Reading a minibinder interface through its substitutions

The target is a NUDIX domain-containing protein from Acetobacteraceae.

Target sequence: MSANMTLAGAVLSIVVRNGRMLLICRRNPPDQGLWGFPGGRIEYGESYLDAAARELREETGFETHAEGTLTAFDLIDRDGNGHIRFHYLIVAVKCHDNGWTRITAGDDACEVGWFDLAQVRANPAAFSPGLLELGELALSDRGIAPWPVATQNRAPGDHTKHRTESMLS

Starting binder sequence: VKRDEDGREYRELTKTFRIGGRQITITVFYYVDADDDDEEEEQERIAKRLAKAVQRQALAYLRRNR

Structure prediction before any mutation:
């Protein structure tokens, strides 16, 4: 880490199910009642993938793992002499939808809910800036690669998927 | 052509603006499907709108905290 902290990193935790996005609302003013993706700062020594899973669990109770990066963006703030004053990195991380159902608002979330893009378009002032655009990326066919490609070939044959998996966990 | 370590093609879109004598640069990294020109064009449109939304959020924050 540099002698002065001039770089900050944060993640957004994105879960999509049945064309809907898992969002939280903020509990406190001034942004009270705005809906956005779960997320927060990356902690020292923590991978950004682990940060995304952690923030998701803390704010919604949703326990899963990160699958990979959906998108990322930098913001760099330079003074009039061209010197960097602040560098902020945000990584939007897609998290696996394992079918988890125990959703509970926690930490800064006053409520948790599932929203589709039509709901966002109908009332955009209720959602954080950029939420629609991130949602469009998350719900498009361009999902995060391709870890699951090998699983598409598991269906053939009566191998061991049903008989002993509980003993091997 | 830029690819991540898994071979996925991605693009970068950069926007720069000034506020109060400072220069703010936003770079958005987004994935494309090189085999589908219509989808690639839509992804670029979405990335442009995302960069604009991030710009608006940054401007509001910086004006409020400066």
């Amino acid at each position: 880490m540099s002698a002065n902290m001039t770089l900050a990193g944060a993640v957004l935790s994105i879960v999509v199910r049945n064309g809907r996005m898992l969002l939280i609302c903020r509990r406190n003013p001034p942004d009270q009642g705005l809906w956005g993706f779960p997320g927060g700062r990356i902690e020292y020594g923590e991978s950004y993938l682990d940060a995304a899973a952690r923030e998701l669990r803390e704010e919604t109770g949703f326990e899963t793992h990160a699958e990979g990066t959906l998108t990322a963006f930098d913001l760099i703030d330079r003074d009039g002499n061209g010197h960097i004053r602040f560098h902020y990195l945000i990584v939007a991380v897609k998290c696996h939808d394992n079918g988890w159902t125990r959703i509970t608002a926690g930490d800064d979330a006053c409520e948790v809910g599932w929203f589709d893009l039509a709901q966002v378009r109908a009332n955009p002032a209720a959602f954080s800036p950029g939420l629609l655009e991130l949602g469009e990326l998350a719900l498009s066919d361009r999902g995060i690669a391709p870890w699951p490609v090998a699983t598409q070939n598991r269906a053939p044959g009566d191998h061991t998927k049903h008989r002993t998996e509980s003993m091997l966990s | 052509v830029k690819r991540d370590e898994d071979g996925r093609e991605y693009r970068e879109l950069t926007k720069t603006f000034r506020i109060g004598g400072r220069q703010i640069t936003i770079t958005v990294f987004y994935y494309v499907d090189a085999d589908d020109d219509d989808e690639e064009e839509e992804q670029e449109r979405i990335a442009k709108r995302l960069a604009k939304a991030v710009q608006r959020q940054a401007l509001a924050y910086l004006r409020r905290n400066r």

Every structure and every effect on binding described here is computed, not measured.

What happens when the binder's helix takes the substitutions E39→D and A53→L? Prediction: the modelled interaction gets stronger, and this candidate becomes the current lead. A53 only grazes the target, whereas L53 rests against target P129, G130 and L134 in a shifted pose. D39 makes no lasting contact. Leucine filling a largely nonpolar patch is the likelier explanation, though the pair is not separated.

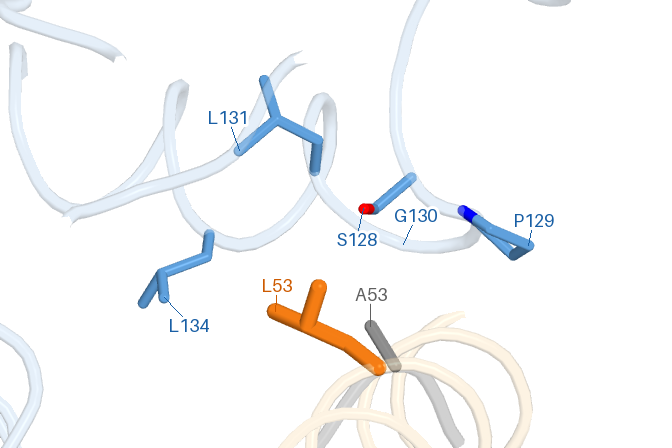
A53→L near target P129, G130 and L134, with the old binder overlaid on the new pose; old side chains are gray, new ones orange and target residues blue. Throughout, dashed lines are the polar contacts of just the one model drawn; the discussion ignores those that don't recur across predictions.

How does the current lead respond to E12→G in its first strand and R45→N in its helix? Prediction: binding weakens sharply, and no reliable bound arrangement emerges. Binder R45 forms a salt bridge with target E133, which neutral asparagine cannot reproduce. E12 has no regular target contact, but glycine can destabilize a strand, so either substitution could be responsible.

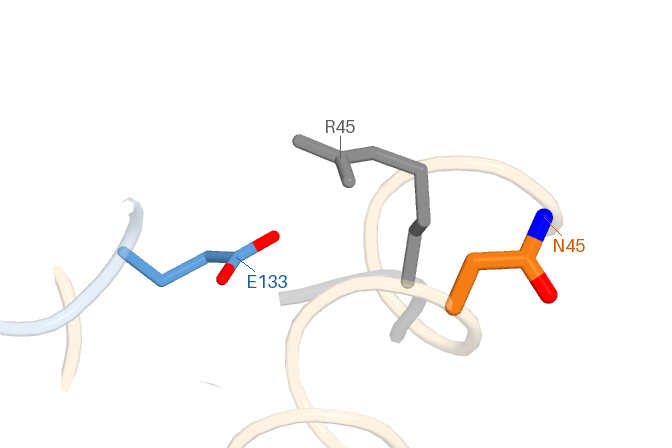
Binder R45→N beside target E133.

What about Q43→K, alone, in the helix? Prediction: it is expected to reduce affinity. Q43 has no stable partner, while K43 lies against target L137. The pose moves, however, and the binder's second strand trades contacts, gaining backbone hydrogen bonds while I26 leaves target F73. The new lysine contact apparently fails to pay for the rearrangement.

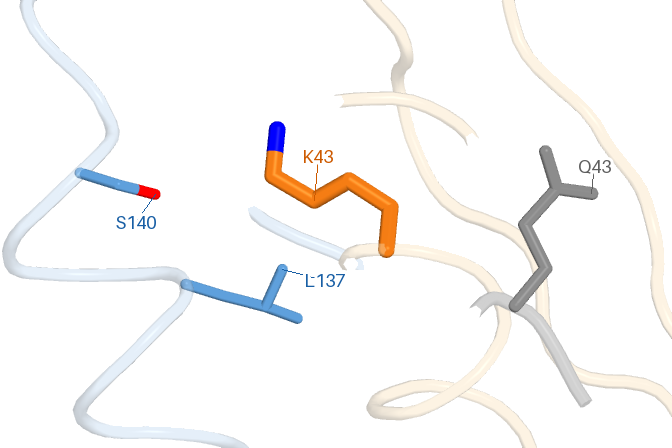
Q43→K near target L137 and S140, with the old binder overlaid on the new pose.

Where do D4→W, R8→I, Y31→E and L62→M take the design? Prediction: together they weaken binding. In a binder loop, W4 gains packing against target A145 and W147, but I8 gives up arginine's hydrogen bond to the backbone of target I144. Strand residue 31 exchanges aromatic packing on target A145 and P146 for contact with R142, while helical M62 keeps leucine's partners, target F86 and Y88. The pose shifts too, and no single culprit can be identified.

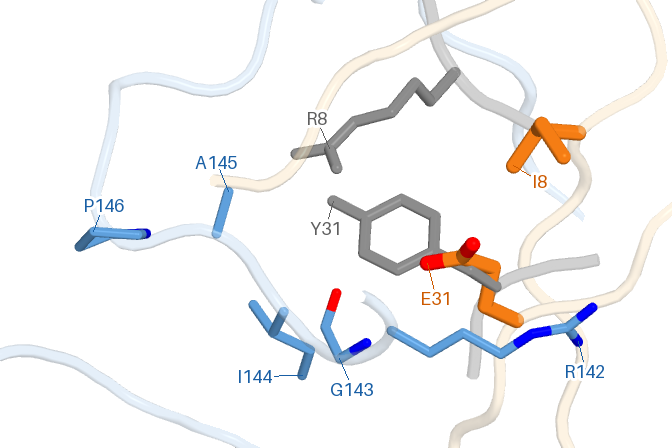
Y31→E and R8→I alongside target R142 through P146.

What do Q23→E and T27→N do in the second strand? Prediction: affinity is expected to rise, and both are carried forward. The two positions keep their backbone hydrogen bonds, to target R78 and D74 respectively. E23 adds a salt bridge with R78, so charge pairing on top of strand pairing is a plausible source of the gain, although N27 may contribute.

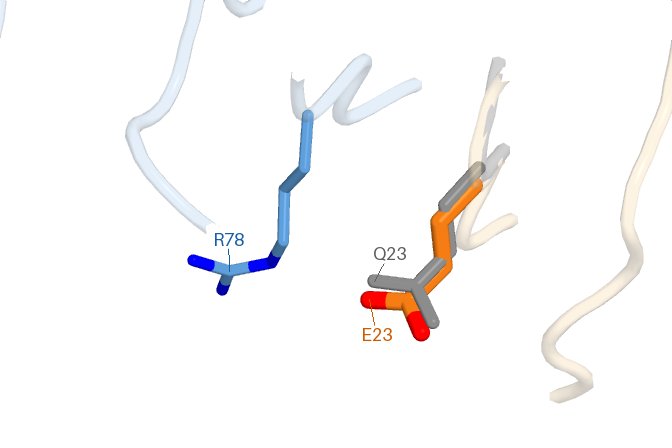
Binder Q23→E beside target R78.

How does F29→R fare further along that strand? Prediction: the modelled interaction gets much weaker, with no dependable pose. Binder F29 hydrogen-bonds to target T71 through its backbone. Arginine could do the same, so that contact does not explain the loss.

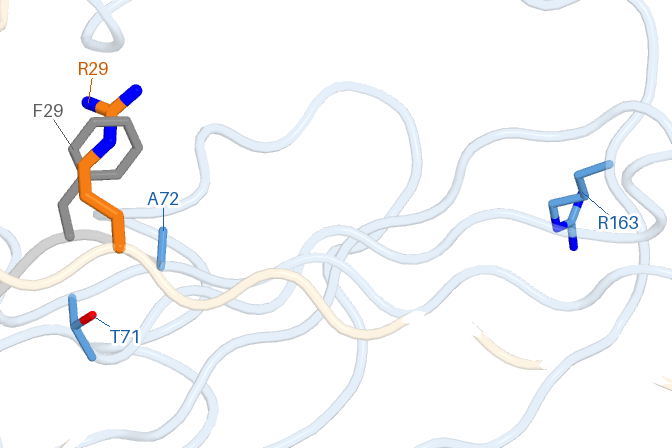
F29→R with target T71, A72 and R163.

What follows from combining V28→I in the strand with L53→S in the helix? Prediction: a large drop in affinity. I28 touches target F73 just as valine does. Binder L53 covers target P129, G130, L131 and L134, whereas S53 keeps only P129 and adds a hydrogen bond to E133 as the pose shifts. Lost nonpolar packing may be the cost in this setting, but serine is not tested alone here.

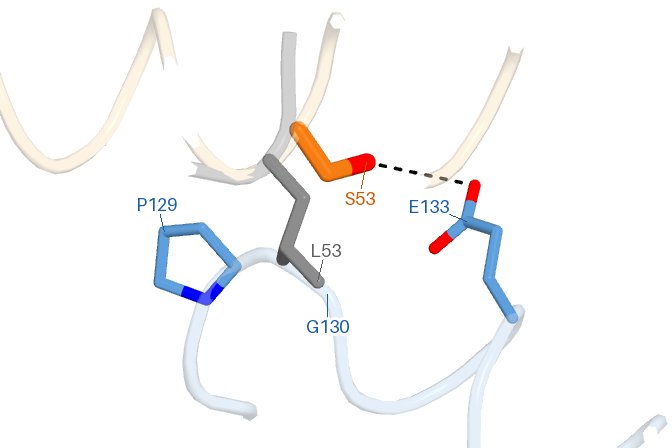
L53→S near target P129, G130 and E133, with the old binder overlaid on the new pose.

What if F29→R and Q43→K arrive together? Prediction: binding is weaker than in the current lead. The binder adopts a different pose, with R29 making backbone hydrogen bonds to target T71 and A72 and K43 touching target L137. Arginine can therefore take part in strand pairing, yet the candidate still falls short.

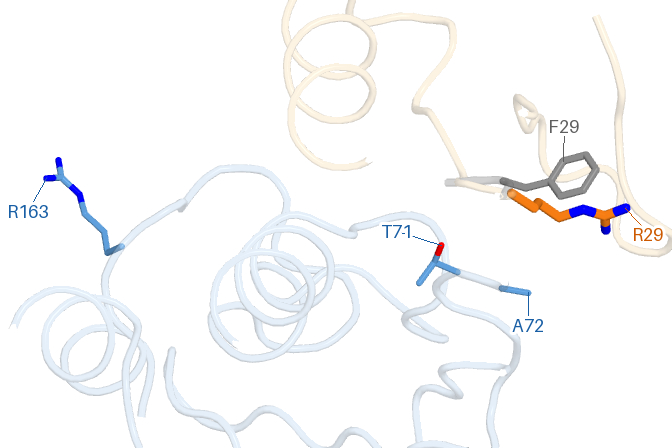
F29→R in this candidate, with target T71, A72 and R163.

What does L53→A, restoring the starting residue, do by itself? Prediction: it greatly weakens binding, leaving no trustworthy pose. A methyl group cannot span the target surface from P129 to L134 as leucine does. The current lead appears to depend on that packing.

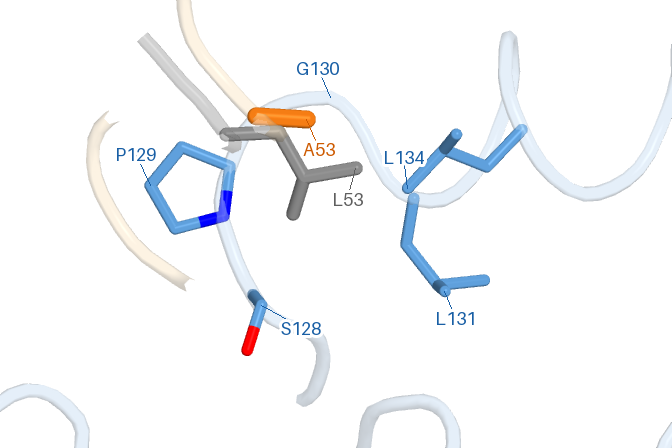
L53→A facing target S128 through L131 and L134.

How do the strand substitutions L13→A and Y31→W play out? Prediction: affinity is expected to fall. Binder position 13 has no consistent target contact either way. W31 retains tyrosine's contacts with target R142 and A145 but swaps I144 for P146. The larger ring may fit less well, or alanine may support the binder's fold less well.

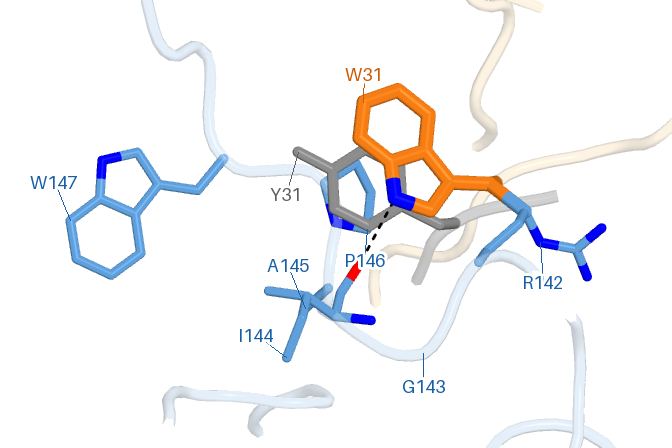
Y31→W against target R142 through W147.

Does E5→A, in a binder loop, make a difference? Prediction: binding is essentially unchanged, and the current lead stays. Neither side chain holds on to the target, which fits the flat result despite some contact changes elsewhere.

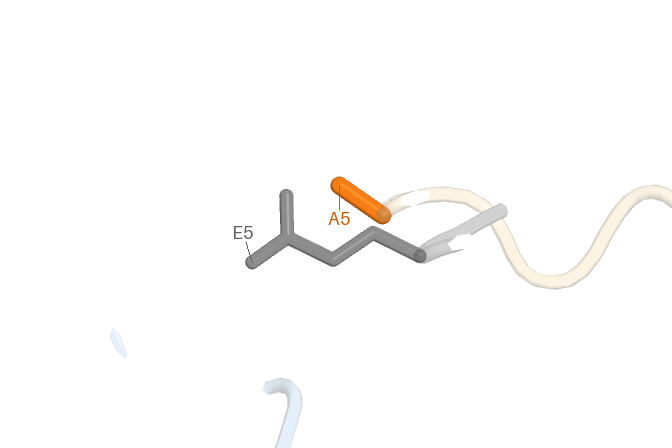
E5→A, with the old binder overlaid on the new pose and no target residue near enough to draw.

What comes of E40→S, Q43→K, V54→I and Q57→A, all in the helix? Prediction: the modelled interaction strengthens, and the whole set enters the current lead. Position 40 stays clear of the target, while K43 reaches target L137 and S140. I54 keeps target F73 but loses valine's contacts with L75 and I90, and A57 drops glutamine's contacts with target L12 and R26.

The pose shifts: binder R8 gains a salt bridge with target D141, binder G21 bonds to the backbone of target G80, and binder E23 loses its bridge to R78. The benefit may come from this reseating. Since K43 alone was unfavorable, its effect seems to depend on its company.

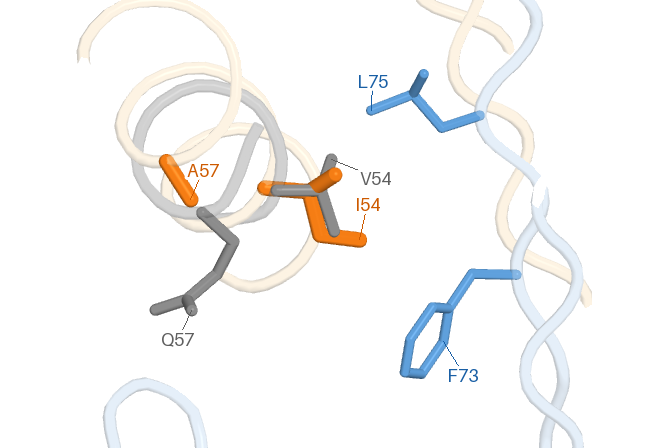
V54→I and Q57→A with target F73 and L75, the old binder overlaid on the new pose.

How does the second strand respond to I24→N and V28→Y? Prediction: binding falls steeply, and the complex has no convincing pose. Binder I24 lies against target L75 and D77, and polar asparagine is a poor substitute beside a leucine. V28 only brushes target T71 through F73, where tyrosine might crowd the paired strands. Either could be to blame.

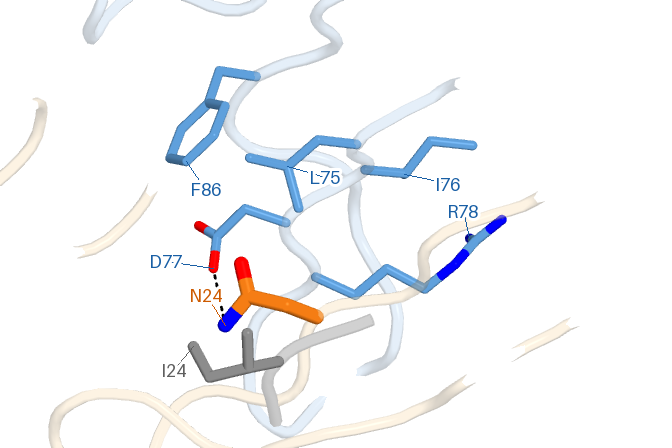
I24→N near target L75 through R78 and F86.

What is the effect of L50→V in the helix? Prediction: it is expected to reduce affinity severely, with no well-defined pose. Binder L50 nestles against target E133 and L134. Valine is also nonpolar, but it is shorter and less suited to helices, so reach and shape probably matter here.

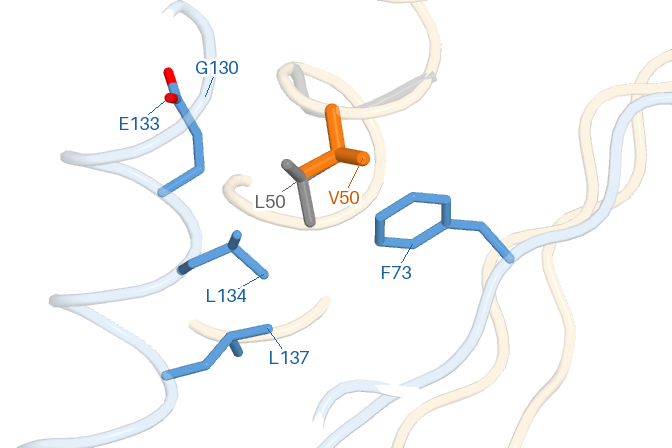
L50→V overlaid on the earlier design's pose, near target F73, G130, E133, L134 and L137.

What does L53→S do on its own in the current lead? Prediction: it strengthens binding and is kept. In this pose, binder L53 contacts only target E133, and serine replaces that packing with a hydrogen bond. Binder L50 also gains contact with target G130, and A57 with P129. Earlier, leucine covered a nonpolar patch and removing it was costly. Now that it faces a carboxylate, a small hydrogen-bond donor seems the better match.

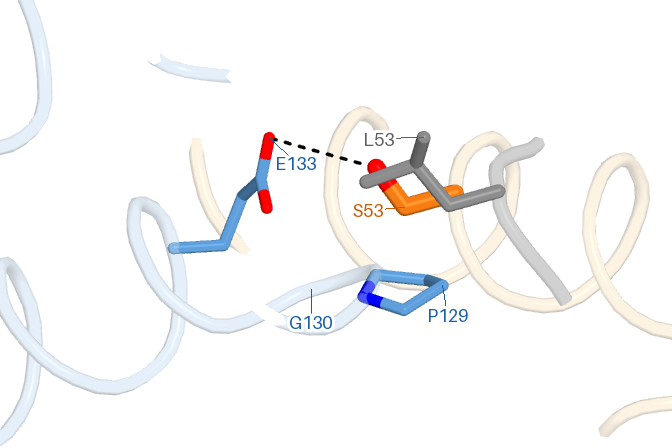
L53→S with target P129, G130 and E133.

What about V28→I in the strand with E44→R in the helix? Prediction: affinity stays about level, so neither is adopted. I28 makes firmer contact with target F73 than valine does, and position 44 remains without a steady partner. The result hints that I28 was not the main problem in its earlier pairing with S53, though the background differs.

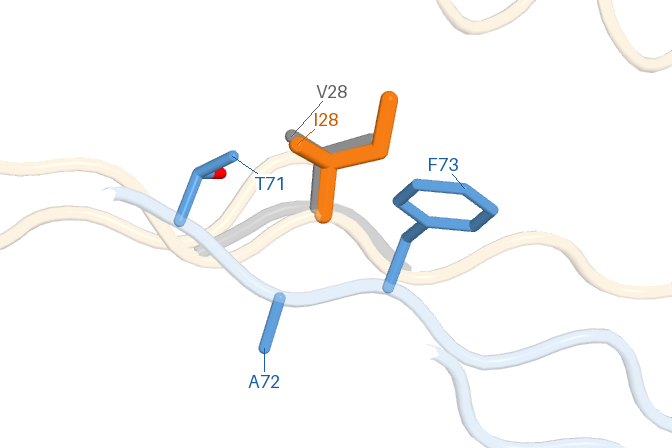
V28→I beside target T71, A72 and F73.

How do R49→L and I54→F affect the helix's face? Prediction: the modelled interaction gets weaker. Binder L49 still touches target E133 but cannot form arginine's salt bridges with E133 and E136. F54 contacts target F73, as isoleucine does. Lost charge pairing is the more evident explanation, though the ring's bulk could also matter.

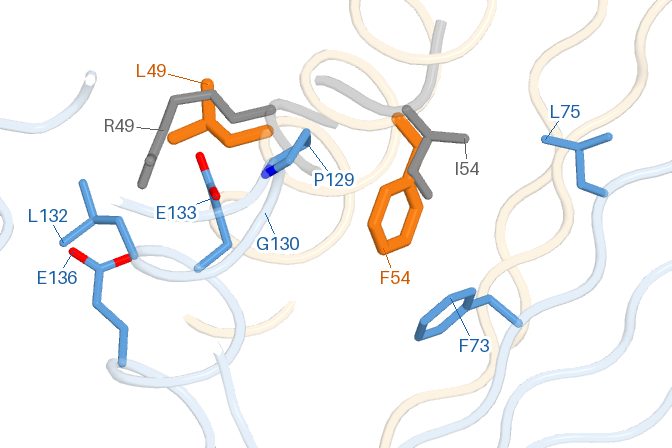
R49→L and I54→F with target F73, L75, E133, E136 and nearby residues.

The best design overall is the lead that gained S53. Relative to the start, it carries Q23→E, T27→N, E39→D, E40→S, Q43→K, A53→S, V54→I and Q57→A. Its interface is modelled with confidence, and it is predicted to bind far more strongly.

Final binder sequence: VKRDEDGREYRELTKTFRIGGREITINVFYYVDADDDDDSEEKERIAKRLAKSIQRAALAYLRRNR

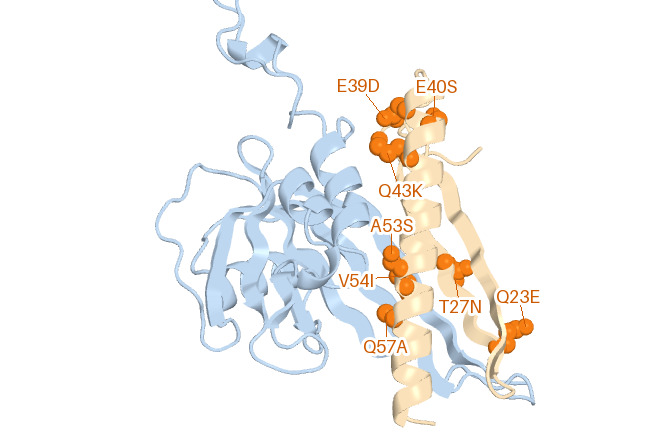
The final complex, with the target pale blue, the binder pale orange and side chains that differ from the start as orange spheres.

For this target, the predictions favor a binder that pairs a strand with one surface and lays a helix on the next. Binder positions 21, 23, 25, 27 and 29 make backbone hydrogen bonds along target T71 through G80. Favored side chains there include nonpolar I24 against target L75, F29 against A72, and positive R22 opposite D77. In the loop, binder R8 supplies a positive partner for target D141.

On the helix, the predictions favor leucine at 50 against target L134, isoleucine at 46 against L137 and at 54 against F73, and arginine at 49 for target E133 and E136. Position 53 depends on the pose: leucine when it covers target P129 through L134, serine when it faces E133.

The clearest things to avoid are shortening binder L50, putting arginine at 29, and removing L53 while it covers that nonpolar patch. Candidates that lose R45, R49 or I24 are also predicted to bind more weakly, although each carries another substitution that could share the blame.